Scientist: The target is an RNA-binding S4 domain-containing protein from an Acholeplasmataceae bacterium, possibly just one domain of it. The site is mostly loop, with a little strand, and the binder is a nanobody.

The target sequence is MKTTINIDTAYIKLGQFLKYARITDDGAAAKRFLAENPVLVDGVPESRRGRKLYPGMEITVADGVYVIGKS

The starting design is QVQLVESGGGLVQAGGSLRLSCAASGNIYDGDLVGWYRQTPGSQRELVATIIAVYLDSAGNTNYVDSVKGRFTISGDNAKNTVYLQMSSLKPEDTAVYYCNLDRVDADTDISTDYWGQGTQVTVSS

In silico complex, binder last:
């Protein structure tokens, strides 16, 4: 099951995405989360909060799959 | 500092094919996000396709906008520091200047840096 997260900007950074999707509470929590939990961006392991995510990309985190959408 | 040079553009009839190349002057590191964008006069650059650089290519590391899915393929050759865009079944609406972008994120600081090429013109005649 995939959840679409719509953005109205050109991209959203991974750390911002985790907060926006309510996976983490803030940026410091996002950094800890990424250090402790596997996250895939388009199937590639990613641990950097600053990774830009563009519409169409898939994020696999915890037990969920998310797709970045465009509003 | 990375410099990107696009090549492979030109004039082609509708239904034809072109292969664009993006050669990087420096190394492409694992995890770099390389993308192709296109722009027509009077519009903003639009994303076309991205690939996350890895030692081994996989279908899971690429992303395409809907208008090019099934027609365009992005691929990389990290040994040559080059990313390609294979364009097939070209349509007049694909006419644009195509730009290569490399987005690198510093693992320690989380700062991203974008490098852009100068662009290569693709013209598809009807």
């Amino acid at each position: 099951m995939k959840t679409t997260i719509n953005i109205d900007t050109a991209y959203i950074k991974l750390g911002q995405f985790l907060k926006y999707a309510r996976i983490t509470d803030d940026g410091a929590a996002a950094k800890r989360f990424l250090a402790e939990n596997p996250v895939l961006v388009d199937g590639v392991p990613e641990s950097r909060r600053g990774r830009k995510l563009y519409p169409g990309m898939e994020i696999t985190v915890a037990d969920g799959v998310y797709v970045i959408g465009k509003s | 500092q990375v410099q990107l040079v696009e090549s492979g553009g030109g004039l082609v009839q509708a239904g034809g094919s072109l292969r664009l190349s993006c050669a990087a002057s420096g190394n492409i590191y694992d995890g770099d996000l390389v993308g192709w964008y296109r722009q027509t006069p009077g519009s903003q650059r639009e994303l076309v396709a991205t690939i996350i650089a890895v030692y081994l290519d996989s279908a899971g590391n690429t992303n395409y906008v809907d208008s090019v899915k099934g027609r365009f393929t992005i691929s990389g050759d990290n040994a040559k520091n080059t990313v390609y865009l294979q364009m097939s079944s070209l349509k007049p609406e694909d006419t644009a200047v195509y730009y290569c972008n490399l987005d690198r994120v510093d693992a320690d600081t989380d700062i991203s840096t974008d490098y852009w090429g100068q662009g290569t013109q693709v013209t598809v005649s009807s």

Colleague: Numbering runs sequentially along each chain, with no antibody scheme. All structures and outcomes here are computed predictions, not measurements.

Scientist: The binder's Asp114, in CDR3, forms a salt bridge with the target's Lys52. Is complex formation favoured or disfavoured by D114W?

Colleague: Disfavoured, the prediction says, and no reliable pose emerges. Tryptophan is bulky and has no charge to pair with the lysine, which probably explains it.

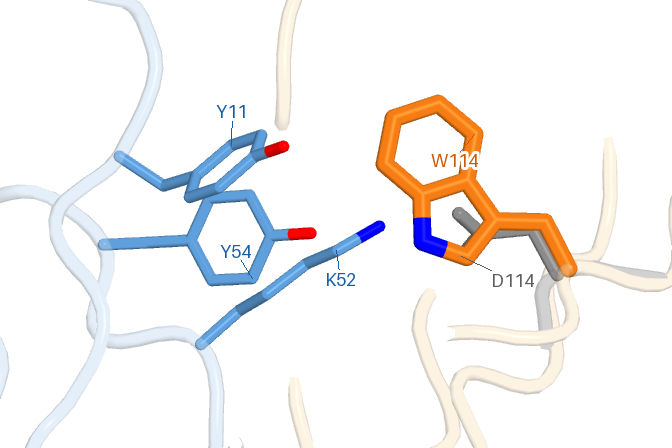
D114W is overlaid on the earlier pose near target Tyr11, Lys52 and Tyr54, with the old side chain gray, the new one orange and target residues blue. Only one of the repeated predictions is pictured each time, with dashes for its possible hydrogen bonds; a bond that most other predictions lack is treated as absent in the text.

Scientist: Asp103 in CDR3 has a salt bridge and a backbone hydrogen bond to the target's Arg51, and rests against Lys52. Suppose I say D103T would impair recognition. True?

Colleague: True, as predicted, and the binder's placement becomes uncertain. Threonine is neutral, so the lost salt bridge is the likely cost.

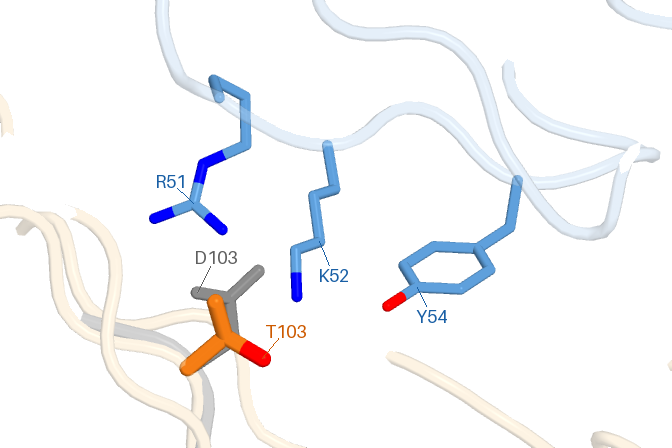
D103T is overlaid on the earlier pose beside target Arg51, Lys52 and Tyr54.

Scientist: Leu33 in CDR1 lies against the target's Tyr54 and Met57. Tell me whether the L33Q candidate gains or loses affinity.

Colleague: It loses predicted affinity, with no dependable binding mode. A polar amide presumably suits that aromatic and hydrophobic patch less than leucine does.

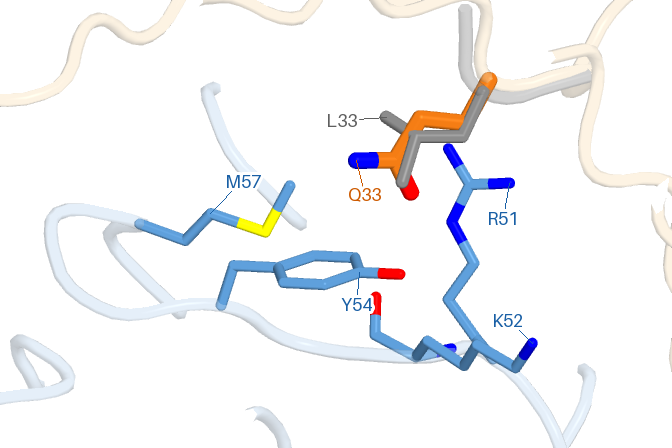
L33Q is shown with target Arg51, Lys52, Tyr54 and Met57.

Scientist: Asp110 in CDR3 leans on the target's Arg49, forming a salt bridge and a hydrogen bond to its backbone. Tighter or looser binding after D110V?

Colleague: Looser, by prediction, and the pose is unresolved. Valine's side chain can make neither polar interaction, a plausible handicap beside an arginine-rich loop.

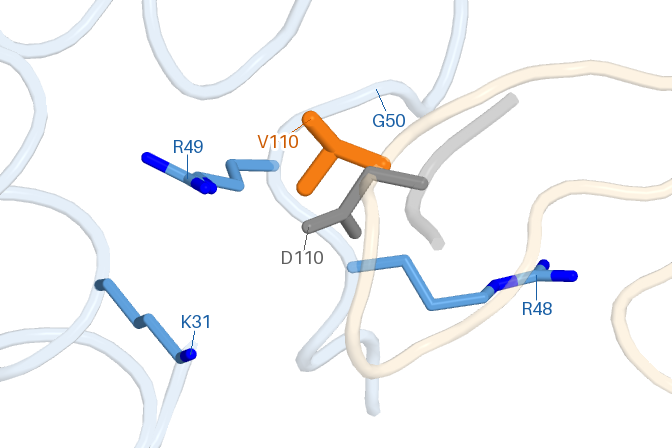
D110V is shown with the target's Lys31, Arg48, Arg49 and Gly50.

Scientist: Ser112 in CDR3 only grazes the target's Lys13, Gly50 and Lys52. Does S112E favour or disfavour the complex?

Colleague: It is predicted to disfavour it, leaving no trustworthy pose. An acid near lysines sounds attractive, and the contacts don't explain the result. Glutamate may simply be too long here.

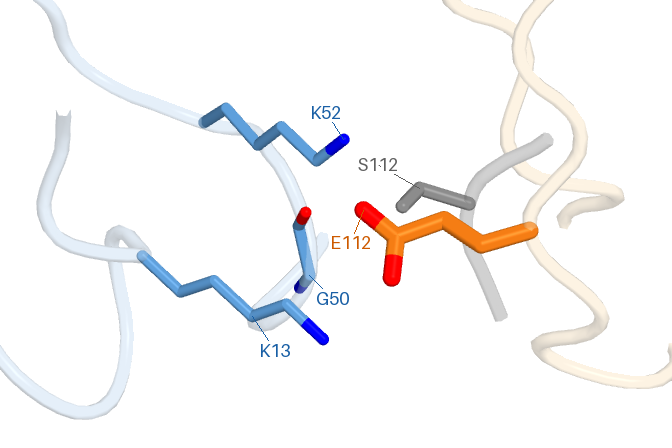
S112E is overlaid on the earlier pose near target Lys13, Gly50 and Lys52.

Scientist: Back to the binder's Leu33, against target Tyr54 and Met57. L33I would impair recognition: true?

Colleague: Not true; predicted recognition improves greatly, making this the current lead. Ile33 keeps both partners and adds Arg51. Isoleucine is still hydrophobic but branches nearer the backbone, which may fit the patch better.

The surroundings shift too. The binder's Tyr55 now hydrogen-bonds to the target's Asp42 backbone and meets Val44, which binder Val54 leaves. Binder Asn63 moves its hydrogen bond from the Pro55 backbone to Asp42, and binder Gly31 loses its backbone bond to Arg48.

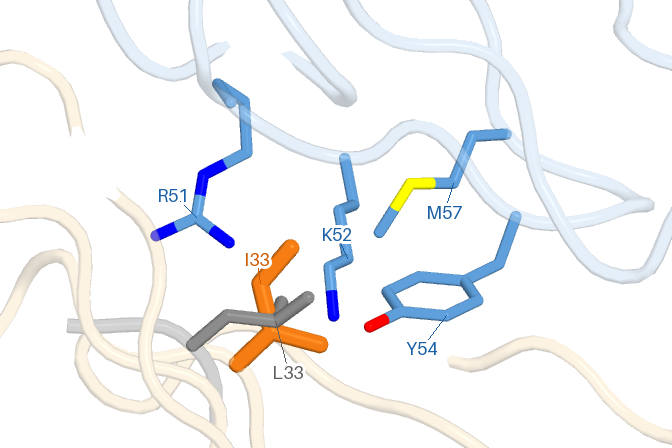
L33I is shown with target Arg51, Lys52, Tyr54 and Met57.

Scientist: In the current lead, Asp110 rests against the target's Arg48 and Arg49. Does the D110G candidate gain or lose affinity?

Colleague: It loses affinity in the prediction. Gly110 merely brushes the target's Gly50. As with valine, the negative charge near the arginines is gone, and glycine may also loosen the loop.

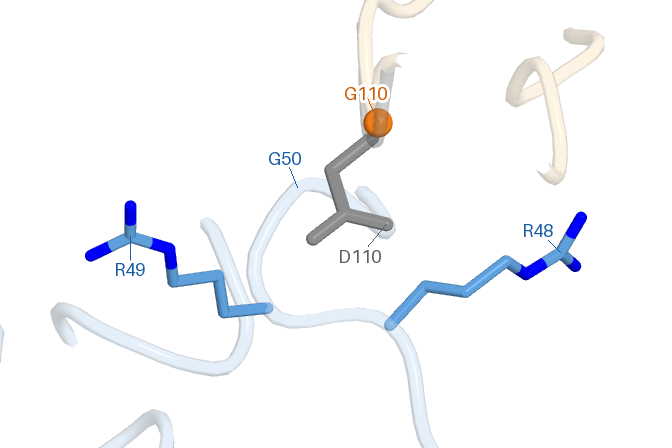
D110G is shown with target Arg48, Arg49 and Gly50.

Scientist: Val105 in CDR3 nestles against the target's Arg48, Gly50 and Arg51, with a backbone hydrogen bond to Arg48. Tighter or looser after V105I?

Colleague: Tighter, as modelled, so V105I joins L33I in the current lead. Ile105 touches the same residues, though the backbone bond is absent in this pose, and the binder's Ser112 gains a hydrogen bond to target Lys52. The extra carbon probably fills the space along the arginines' aliphatic stems better.

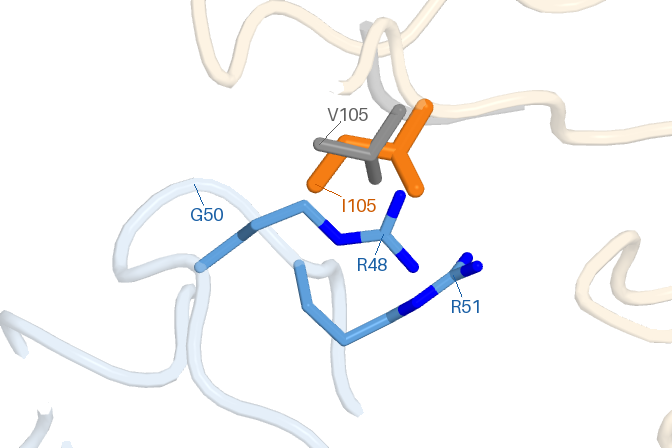
V105I is shown with target Arg48, Gly50 and Arg51.

Scientist: Now Asp110 contacts only the target's Arg48. On this background, is complex formation favoured or disfavoured by D110G?

Colleague: Strongly disfavoured, according to the prediction. Gly110 again just skims target Gly50, and the binder's Tyr55 loses its hydrogen bond to the Asp42 backbone. Aspartate seems useful even without a salt bridge, perhaps through longer-range attraction or loop shape.

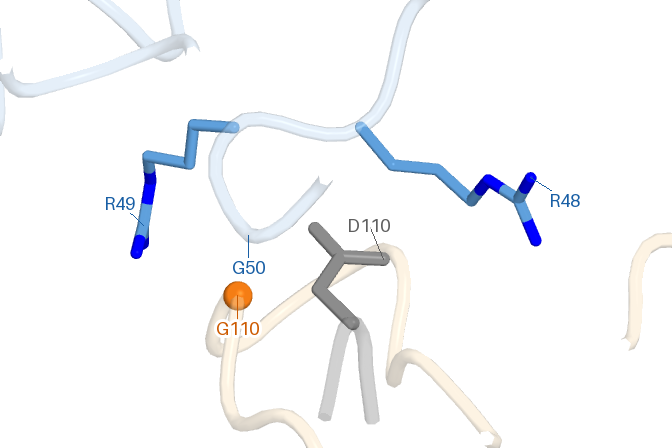
D110G, on the Ile105 background, is shown with target Arg48, Arg49 and Gly50.

Scientist: Asp106 in CDR3 has only glancing contact with the target's Arg48. Would it be true to say D106E impairs recognition?

Colleague: True; predicted recognition is badly impaired, and no convincing pose remains. The charge is unchanged, and so faint a contact doesn't account for the drop.

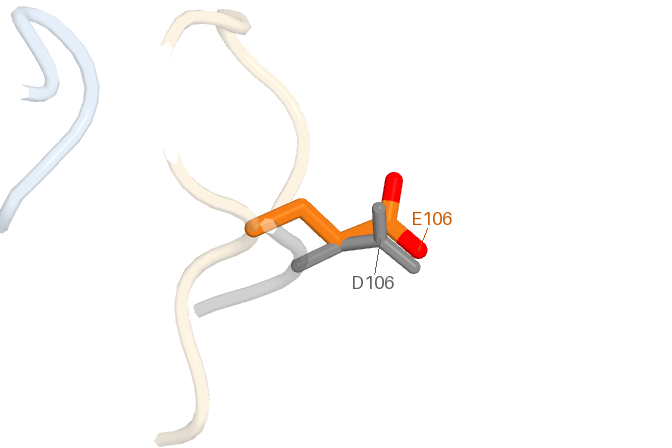
D106E is overlaid on the earlier pose, with no target residue close enough to draw.

Scientist: The binder's Ile33 sits against target Arg51, Tyr54 and Met57. Tell me whether I33K gains or loses affinity.

Colleague: It loses a great deal of predicted affinity and has no settled pose. Lysine would bring a positive charge to a largely nonpolar patch beside Arg51. Together with glutamine, it suggests this position needs a hydrophobic side chain.

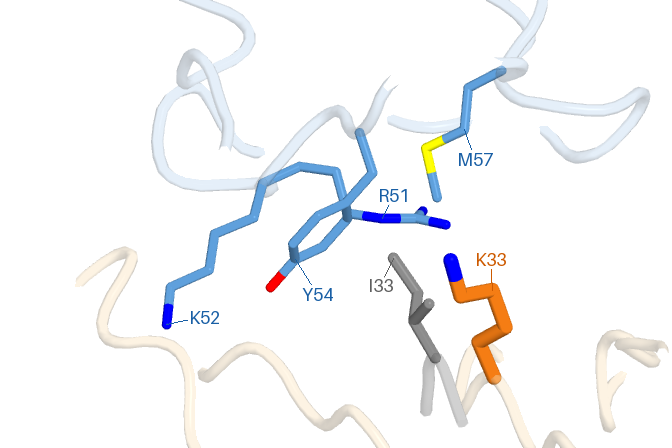
I33K is shown with target Arg51, Lys52, Tyr54 and Met57.

Scientist: The binder's Ile105 lies along target Arg48, Gly50 and Arg51. Tighter or looser after I105R?

Colleague: Much looser, by prediction, with the docking left uncertain. A long, positive side chain among the target's arginines probably brings both crowding and repulsion.

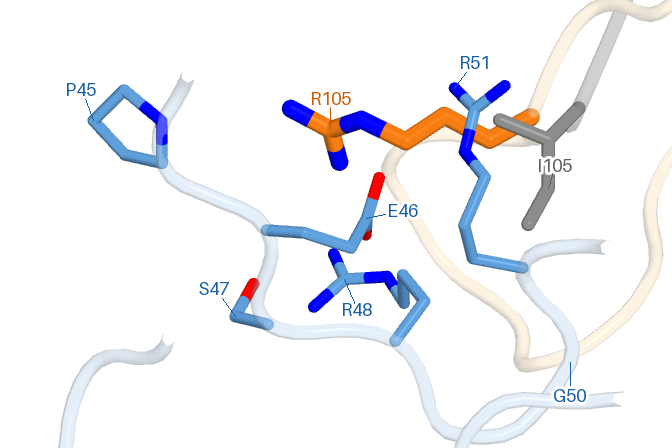
I105R is shown with the target loop, including Pro45, Arg48, Gly50 and Arg51.

Scientist: Take the binder's Asp106 again, at the fringe of target Arg48. Does D106Y favour or disfavour the complex?

Colleague: The prediction strongly disfavours it and gives no reliable pose. Since glutamate also fares badly, the short aspartate may help shape CDR3, though the contacts can't establish that.

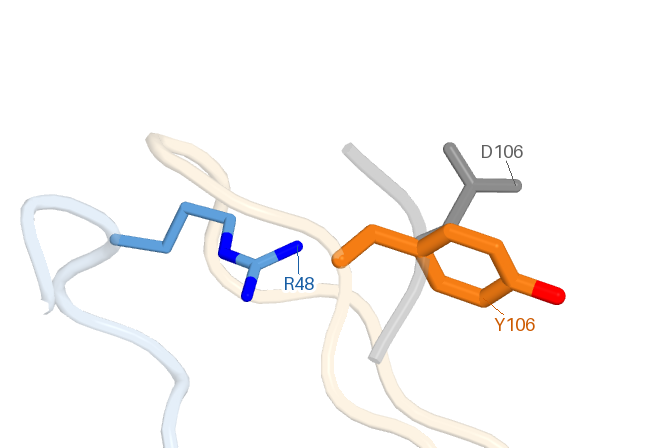
D106Y is overlaid on the earlier pose near target Arg48.

Scientist: Returning to Ile105, against the target's Arg48, Gly50 and Arg51, suppose I claim I105Y would impair recognition. True?

Colleague: True, and severely so in the prediction, which cannot place the binder with confidence. Tyrosine can stack with arginine, but its ring may be too big here. A compact aliphatic side chain appears to fit best.

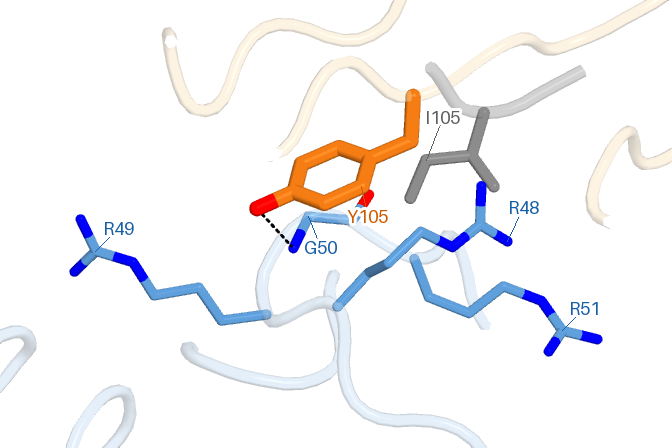
I105Y is shown with target Arg48, Arg49, Gly50 and Arg51.

Scientist: The binder's Asp114 still has its salt bridge to target Lys52. Does the D114N candidate gain or lose affinity?

Colleague: Predicted affinity falls sharply, and the pose becomes doubtful. Asparagine is nearly aspartate's size but neutral, so this points to the charge itself more clearly than tryptophan does.

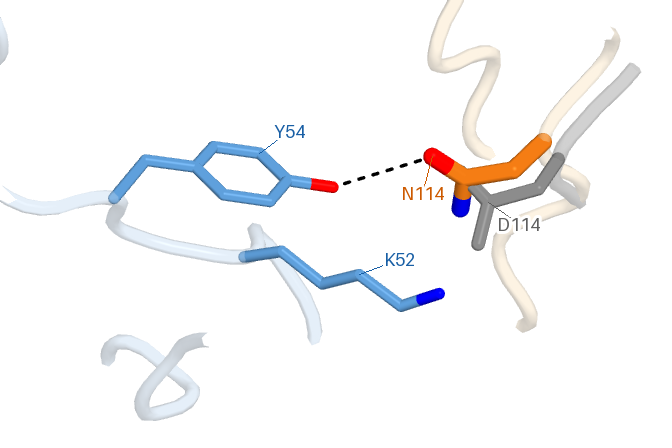
D114N is shown with target Lys52 and Tyr54.

Scientist: Gly31 in the binder's CDR1 makes a backbone hydrogen bond to the target's Arg51. Tighter or looser after G31K?

Colleague: Tighter, the prediction says, and G31K enters the current lead. Lys31 keeps that bond, lies against the target's Val44 and hydrogen-bonds to the Pro45 backbone. These additions apparently outweigh having a like charge close to Arg48.

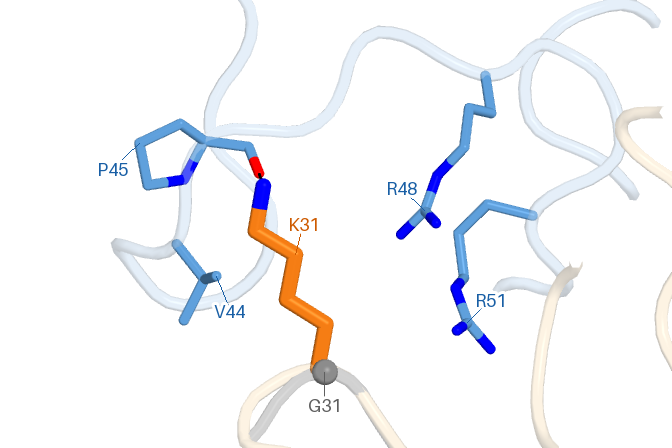
G31K is shown with target Val44, Pro45, Arg48 and Arg51.

Scientist: So the binder's Lys31 reaches Val44 and Pro45, bonds to Arg51 and sits near Arg48. Is complex formation favoured or disfavoured by K31Q?

Colleague: Disfavoured, as computed. Gln31 keeps the backbone bond to Arg51 and hydrogen-bonds to Arg48, but gives up Val44 and Pro45. The binder's Ile105 also loses a backbone bond to Arg48, which is present again in the current lead. Lysine's reach seems worth more than relief from repulsion.

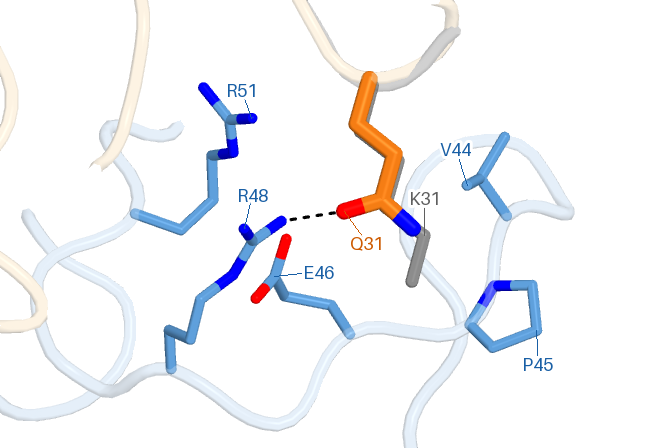
K31Q is shown with target Val44, Pro45, Glu46, Arg48 and Arg51.

Scientist: The binder's Asp103 now has its salt bridge to target Arg51, and both touches and hydrogen-bonds to Tyr54. D103Q would impair recognition: true?

Colleague: True; predicted recognition suffers greatly, with no credible pose. Glutamine can hydrogen-bond but, like threonine, lacks the charge that probably anchors this position to Arg51.

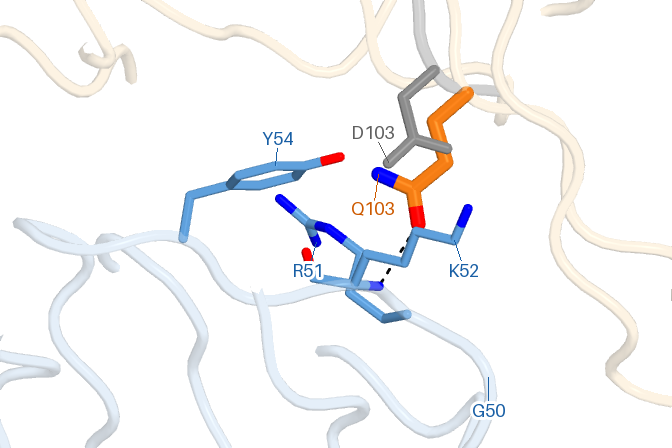
D103Q is shown with target Gly50, Arg51, Lys52 and Tyr54.

Scientist: Which design comes out best overall?

Colleague: The one carrying G31K/L33I/V105I. It is predicted to bind far better than the start, with a confidently modelled interface.

Its sequence is QVQLVESGGGLVQAGGSLRLSCAASGNIYDKDIVGWYRQTPGSQRELVATIIAVYLDSAGNTNYVDSVKGRFTISGDNAKNTVYLQMSSLKPEDTAVYYCNLDRIDADTDISTDYWGQGTQVTVSS

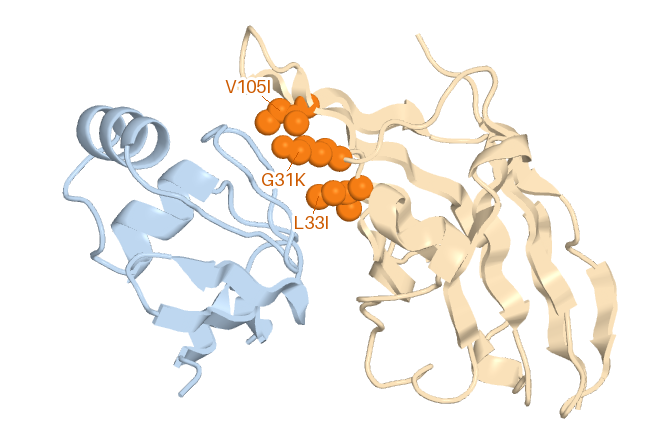
The whole final complex shows the target in pale blue and the binder in pale orange, with side chains that differ from the start as orange spheres.

Scientist: What does this target want from a binder?

Colleague: The predictions favour aspartates facing its basic loop: binder Asp103 paired with Arg51, Asp114 with Lys52, and Asp110 beside Arg48. They favour isoleucine at binder position 33, against Arg51, Tyr54 and Met57, and at 105, along Arg48, Gly50 and Arg51. At 31 they prefer lysine, reaching Val44 and Pro45. The binder's Ile52, Tyr55, Asn61 and Asn63 cover the target's Val41, Asp42 and Val44, though no replacement tests them.

The predictions argue against neutralising those aspartates, putting polar or charged side chains at 33, or placing arginine or a large ring at 105. They also favour leaving the binder's Asp106 and Ser112 alone, since a position with little contact can still be costly to change.